# Fitting a nanobody to 3-phosphoglycerate dehydrogenase

Nonpolar side chains are favorable to bury, but charged and polar groups need partners when they lose their water. This site mixes both kinds, with leucine-rich helices lying near glutamates, basic residues, a strand edge and a tryptophan-bearing loop. It belongs to 3-phosphoglycerate dehydrogenase from an unclassified Candidatus Bathyarchaeota archaeon, and the sequence may cover only one domain.

Target: MRVLVCDPVKNVGIEMLREAGFEVDVRPEITPDQLSRVIRNYDVLIVRSRTKVTRQLIERAERLKVIGRAGVGLDNIDVEAAEKRGITVLNTPEAPADSTAELTIGLILALARKIPSADKSMKEGRWL

Starting nanobody: QVQLVETGGGLVQPGGSLKLSCAASGSTFNILSMGWYRQAPGKQRELVATMLINGTIYSEDSVKGRFTISRDNAKNTVYLQMNSLKPEDTAVYYCNAIQLRRRSEDYWGQGTQVTVSS

Computed backbone of the complex, before any changes:
């Protein structure tokens, strides 16, 4: 899976993704035009508040499965547009910004075990 | 919709222990995490400890070594064992669950008071 990180996050979060086998591109200064041109190549988009995930951006996405919002707010994401295209939007409850980034990434990793591979996760305890 | 019920709060002296329980009921499909937040008077609600569906634990630095989160998957219950309690731990403790439906949604219990005072 390919992940695009559009906003600054601590290296711990990036390392978590790479250790889990994700291909991670970190572009914290990506412009809206640049993002529009590359979004079709990514399965996961991670943003904070700076990057706007508009309907127009979502319409250019071809592989996007998950938008992770490192934080509680969703004002920068057109959630309705994402849901209509089957894109999962994840955010976290109120917490300090650094904690929310780690938790959001943890949720993406936990979700990835359910989506890309249905095998083997039966052995780690499940809430279902 | 998931419902969360906390138990185990109370009054305890500094250095004491408490064990909180949170049972999830109702529509418990696709719960991604269950955990604990706390809110002291006049402060913002903050993460204490949470456990993800894959077993990963996140906890606040100030409680590491003193608080232990655990779960009983058969009962859809998460526990918070709180040891070496300090007056600074005084707060309302809220159970939180993140459930994936069309998107991630979080649910909260009503809260249980923990008071650490001599």
């Amino acid at each position: 899976m390919r992940v695009l990180v559009c906003d600054p996050v601590k290296n711990v979060g990036i390392e978590m993704l790479r250790e889990a086998g994700f291909e991670v591109d970190v572009r914290p200064e990506i412009t809206p035009d640049q993002l529009s041109r590359v979004i079709r190549n990514y399965d996961v988009l991670i943003v904070r508040s700076r990057t706007k995930v508009t309907r127009q951006l979502i319409e250019r996405a071809e592989r996007l499965k998950v938008i992770g919002r490192a934080g509680v707010g969703l004002d920068n994401i057109d959630v309705e547009a994402a849901e209509k295209r089957g894109i999962t939007v994840l955010n976290t409850p109120e917490a300090p910004a650094d904690s929310t980034a780690e938790l959001t990434i943890g949720l993406i990793l936990a979700l990835a075990r359910k989506i890309p591979s249905a095998d083997k996760s039966m052995k780690e305890g499940r809430w279902l | 919709q998931v419902q969360l019920v906390e138990t185990g709060g109370g009054l305890v002296q500094p250095g004491g222990s408490l064990k909180l329980s949170c049972a999830a009921s109702g529509s418990t499909f696709n719960i991604l995490s269950m955990g604990w937040y706390r809110q002291a008077p006049g402060k913002q609600r903050e993460l204490v400890a949470t456990m993800l569906i894959n077993g990963t634990i996140y906890s606040e630095d100030s409680v590491k070594g003193r608080f232990t989160i655990s779960r009983d998957n058969a009962k859809n219950t998460v526990y918070l064992q709180m040891n070496s309690l300090k007056p600074e731990d005084t707060a309302v403790y809220y159970c939180n669950a993140i459930q994936l439906r069309r998107r991630s949604e979080d649910y909260w219990g009503q809260g249980t008071q923990v008071t650490v005072s001599s």

All structures and binding effects here were computed, not measured. Residues are numbered sequentially along each chain, without an antibody numbering scheme. Each trial altered the current lead, initially the starting nanobody, and was compared with it.

## Ser104Phe

Ser104 in CDR3 made a backbone hydrogen bond with the target's Val89, lay against Leu90 and hydrogen-bonded to Asn91. In the Ser104Phe variant, the predicted interaction was greatly weakened. No reliable binding geometry emerged. Phenylalanine lacks serine's hydroxyl and probably crowded this close approach to the target's strand.

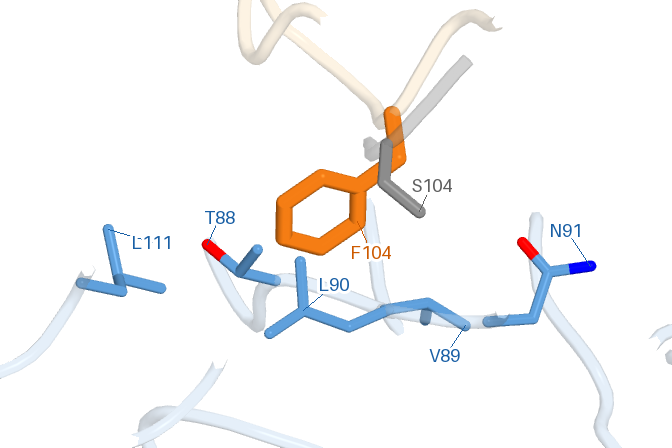
Ser104Phe overlaid on the earlier pose near target Val89, Leu90 and Asn91, with the old side chain gray, the new one orange and target residues blue. Here and below, any dashes link polar atoms that lie close in one sampled model; the discussion ignores those that don't recur across predictions.

## Asn54Phe

Asn54 in CDR2 only grazed the target's Ala110 and Arg113. The computed verdict on Asn54Phe was a large loss. The nanobody could not be placed with confidence, perhaps because a bulky, nonpolar ring suited this charged neighborhood poorly.

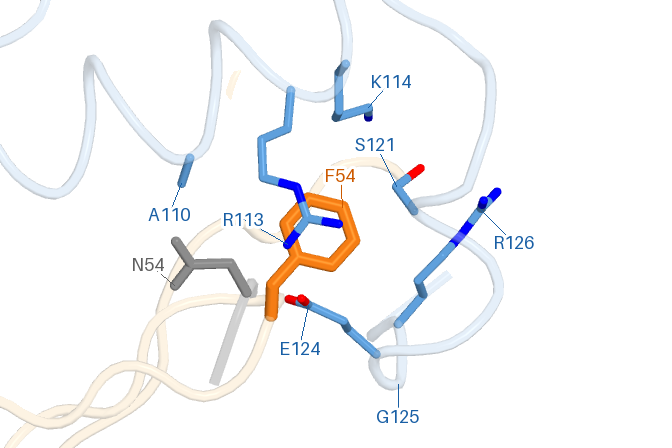
Asn54Phe overlaid on the earlier pose near target Ala110, Arg113 and Lys114.

## Asn30Tyr

Asn30 in CDR1 hydrogen-bonded to the target's Lys114. The predicted outcome of Asn30Tyr was a loss of binding. The variant's placement was uncertain, but tyrosine may have been too long to reproduce the amide's hydrogen bond.

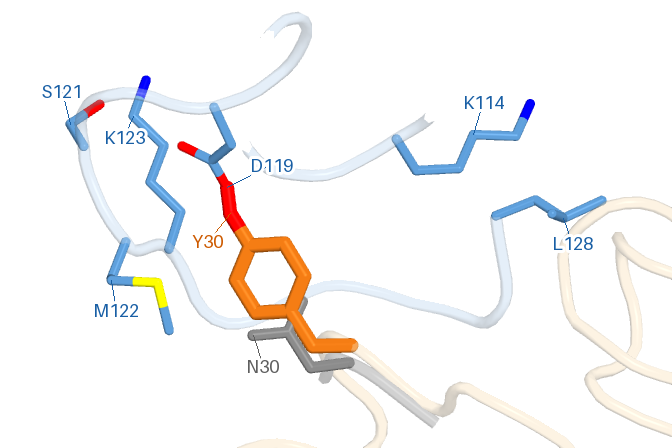
Asn30Tyr with target Lys114, Asp119 and Met122.

## Ile53Leu/Arg102Tyr

Ile53 in CDR2 rested on the target's Trp127, while Arg102 in CDR3 formed a salt bridge with its Glu83. Together, the substitutions neither helped nor hurt modelled binding appreciably. Leu53 met the target's Leu128 instead, Tyr102 touched Glu83 without a salt bridge, and binder Leu52 gained contact with target Leu107. New packing may have offset the lost charge pair. Neither substitution was kept.

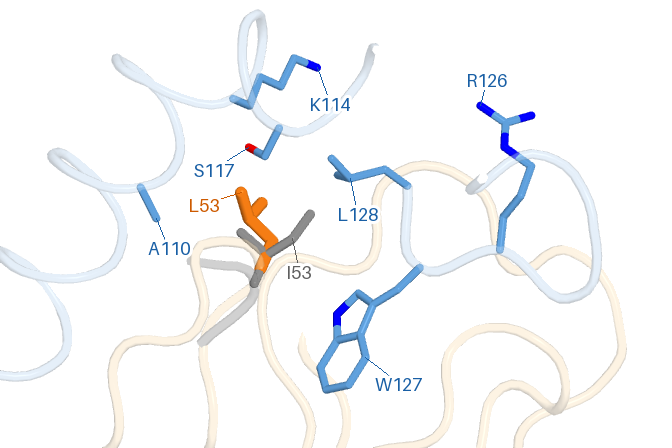
Ile53Leu with target Lys114, Trp127 and Leu128.

## Ile98Phe

Ile98 in CDR3 sat against the target's Pro93 and Leu107. With Ile98Phe, predicted binding worsened sharply, and no dependable pose was found. Both side chains are hydrophobic, so shape was the likelier problem: a rigid ring may not fit where a compact, branched chain did.

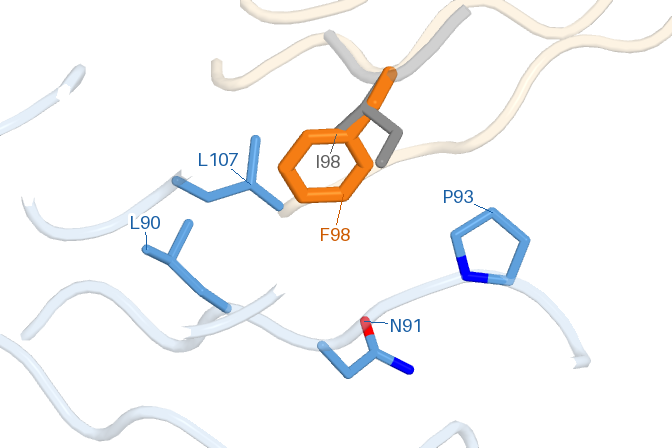
Ile98Phe overlaid on the earlier pose near target Pro93 and Leu107.

## Asn54Asp

Asn54 in CDR2 still had only marginal contact with the target's Ala110 and Arg113. In the Asn54Asp variant, the predicted interaction was strengthened. Asp54 settled against Ala110 and formed a salt bridge with Arg113. Elsewhere, binder Asn73 reached target Leu128, and binder Tyr58 left target Leu103. Aspartate adds negative charge at almost the same size, which probably explained why it suited a position where phenylalanine had not. This variant became the current lead.

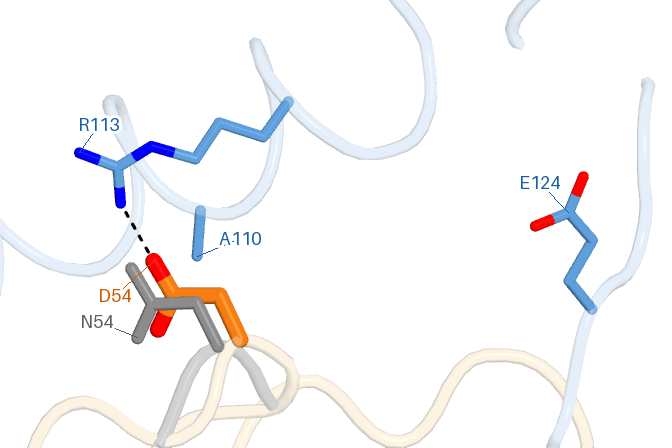
Asn54Asp with target Ala110, Arg113 and Glu124.

## Leu52Phe

Leu52 in CDR2 covered Gly106, Leu107 and Ala110 on a target helix. The computed verdict on Leu52Phe was a loss. The ring kept Gly106 and Leu107 but exchanged Ala110 for Leu103. Binder Leu47 and Ile53 gained contacts, whereas Asp54 lost its packing on Ala110 and Tyr58 traded target Met16 and Gly106 for Glu102. This reshuffling offered no clear cause for the loss, and the lead stood.

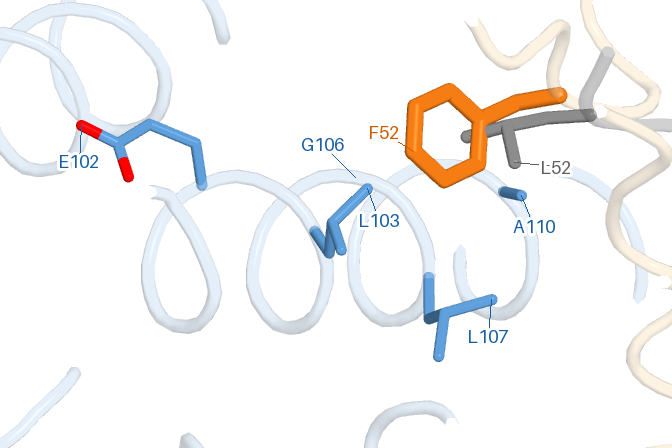
Leu52Phe with target Leu103, Gly106, Leu107 and Ala110.

## Tyr58Pro

Tyr58 in CDR2 leaned on the target's Met16 and Gly106. The predicted outcome of Tyr58Pro was no real change. Proline merely brushed target Glu102 and Leu103, and binder Leu52 and Asp54 both lost their packing on Ala110. That so much contact could go suggested that the tyrosine contributed little overall. Proline was not adopted.

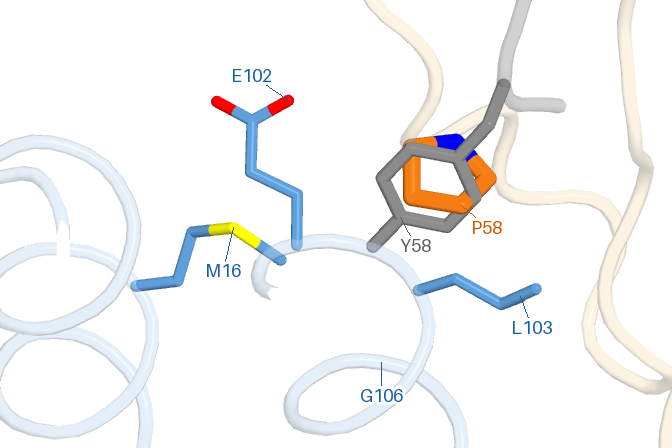
Tyr58Pro with target Met16, Glu102, Leu103 and Gly106.

## Ile53Leu/Asp54Tyr

In the current lead's CDR2, Ile53 touched the target's Lys114, and Asp54 contacted Ala110 and paired with Arg113. The two substitutions hurt modelled binding badly and left no trustworthy pose. Removing the charge and again placing a ring at position 54 was the likelier cause, although this trial could not separate it from the effect of Leu53.

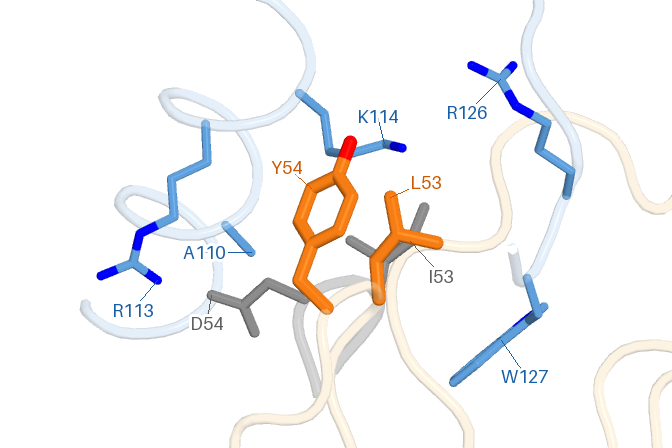
Ile53Leu/Asp54Tyr overlaid on the earlier pose near target Ala110, Arg113 and Lys114.

## Leu32Thr

Leu32 in CDR1 lightly touched the target's Leu90 and Leu107. With Leu32Thr, predicted binding worsened. Threonine only skimmed target Leu107, Ile115 and Trp127, although binder Leu100 picked up target Leu90. A shorter, more polar side chain probably covered this hydrophobic patch less well.

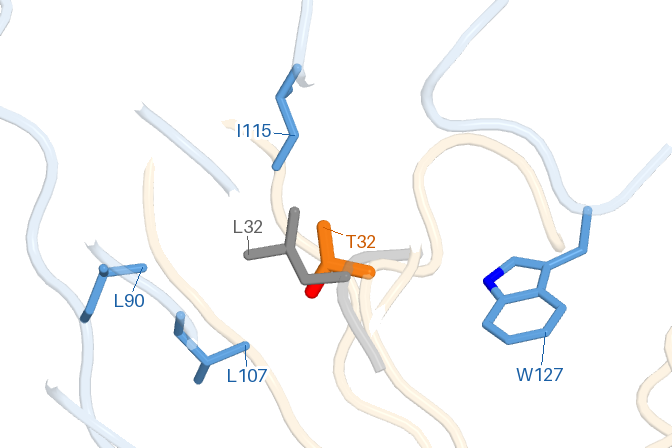
Leu32Thr with target Leu90, Leu107, Ile115 and Trp127.

## Leu52Phe/Asp106Ser

Leu52 in CDR2 lay over the target's Gly106, Leu107 and Ala110, while Asp106 in CDR3 scarcely reached its Pro93. In this double variant, the predicted interaction was strengthened, and it became the current lead. Phe52 covered target Leu103, Gly106 and Leu107, and Ser106 remained peripheral. Binder Glu46 gained target Pro96, Leu47 gained Leu103, and Tyr58 shifted from Met16 and Gly106 to Glu102.

Leu52Phe alone had set back the same lead, so Asp106Ser made the difference, at least alongside Phe52. Its own contacts did not explain why. Removing an unpaired charge near a nonpolar surface may have helped, but Asp106Ser was never tried alone.

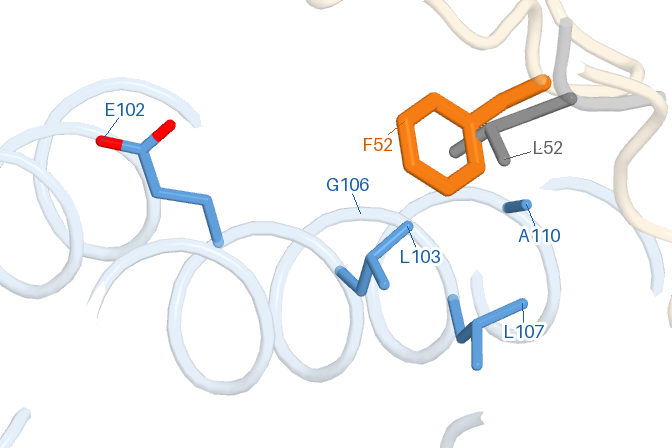
Leu52Phe with target Leu103, Gly106 and Leu107.

## Thr28Leu

Thr28 in CDR1 hydrogen-bonded to the backbone of the target's Gly125. The computed verdict on Thr28Leu was neutral. Leucine found no lasting partner, while binder Leu100 gained target Thr88 and binder Leu47 lost target Leu103. The hydrogen bond may have been worth little because water could replace it. The lead kept threonine.

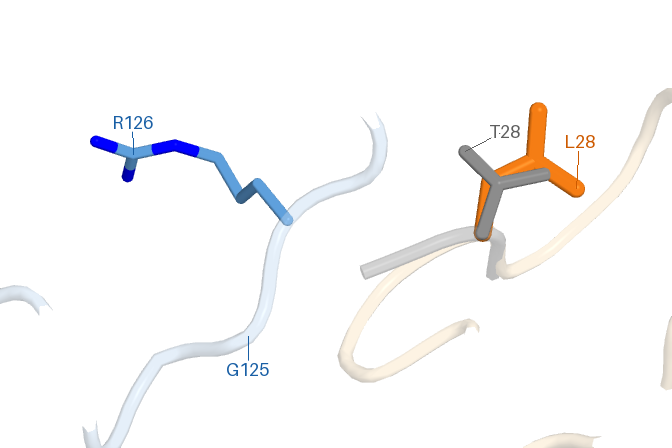
Thr28Leu with target Gly125 and Arg126.

## Ser33Trp

Ser33 in CDR1 made faint contact with the target's Leu107 and Trp127. The predicted outcome of Ser33Trp was a large loss of binding. Yet tryptophan reached target Pro93, Leu103 and Leu107, and binder Ile53 and Leu100 also gained contacts. The added packing did not account for the result, and the large ring may have strained a tight space.

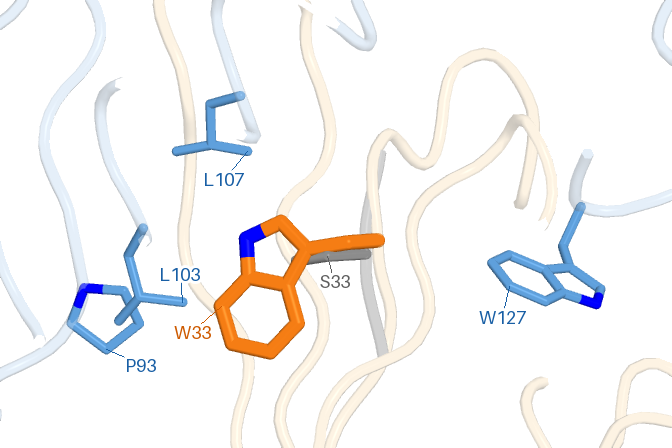
Ser33Trp with target Pro93, Leu103, Leu107 and Trp127.

## Ser33Gly

The same Ser33, just within reach of the target's Leu107 and Trp127, was replaced by glycine. This hurt modelled binding, though less than tryptophan had. Glycine kept the faint contacts, but binder Tyr37 and Ile98 lost target Pro93, and Glu46 lost Pro96, despite new packing by Tyr37, Thr50 and Leu100. Serine may have steadied the region by being small without being as flexible as glycine.

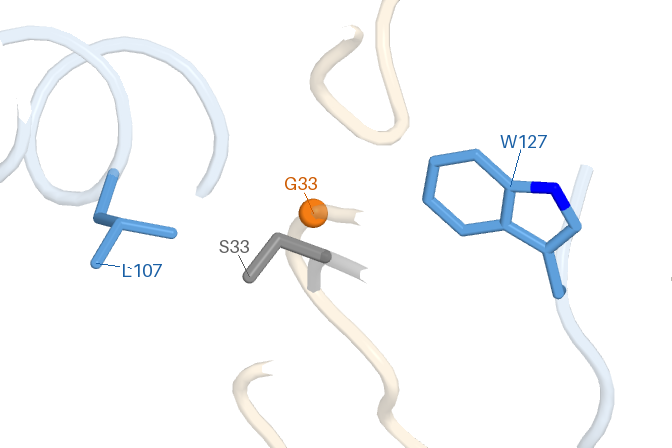
Ser33Gly with target Leu107 and Trp127.

## Tyr58Ile

Tyr58 in CDR2 now touched and hydrogen-bonded to the target's Glu102. With Tyr58Ile, predicted binding improved, and the substitution was kept. Isoleucine gave up the hydrogen bond but packed against both Glu102 and Met16. Binder Phe52 also reached target Ala110, and Ile53 met target Lys114. A branched aliphatic chain probably let CDR2 settle more closely while supplying the packing that proline had lacked in an earlier lead.

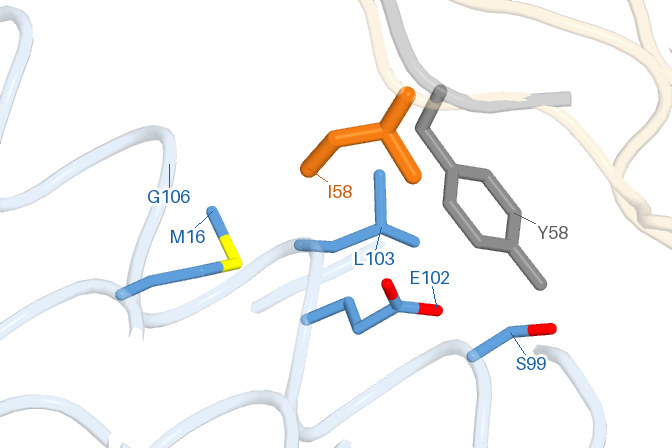
Tyr58Ile with target Met16, Glu102 and Leu103.

## What the target asks of a binder

The best design carried Leu52Phe/Asn54Asp/Tyr58Ile/Asp106Ser and was predicted to bind far better than the start, with a confidently modelled interface.

Final nanobody: QVQLVETGGGLVQPGGSLKLSCAASGSTFNILSMGWYRQAPGKQRELVATMFIDGTIISEDSVKGRFTISRDNAKNTVYLQMNSLKPEDTAVYYCNAIQLRRRSESYWGQGTQVTVSS

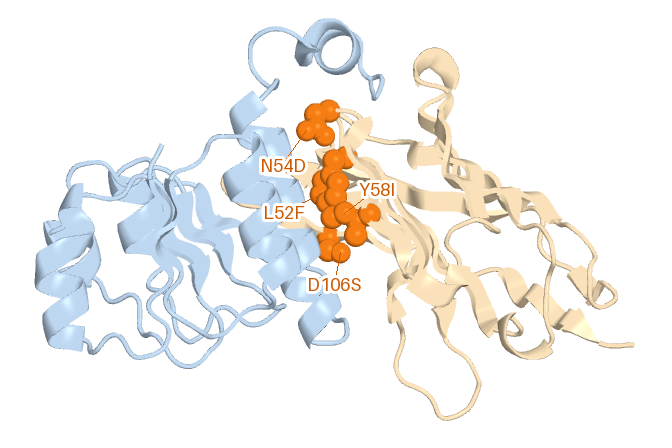
The final complex, with the target pale blue, the binder pale orange and the substituted side chains as orange spheres.

The predictions favored hydrophobic cover for the target's Leu103, Gly106, Leu107 and Ala110. Binder Phe52 supplied it, but was favored only together with Ser106. Nearby, they favored a small acidic residue at binder position 54 facing target Arg113, and isoleucine at 58 against target Met16 and Glu102.

Binder Leu32 and Ile98 provided aliphatic contact with target Leu107, while Ile31, Met34 and Arg71 lay against target Trp127. In CDR3, a small polar residue at 104 suited the target's Val89 to Asn91 stretch. Binder Arg102 and Arg103 paired with target Glu83, though Arg102 appeared replaceable.

The predictions argued against aromatic rings at binder positions 30, 33, 54, 98 and 104, against threonine at 32 and against glycine at 33. They generally favored matching size and charge to the local surface over adding bulk.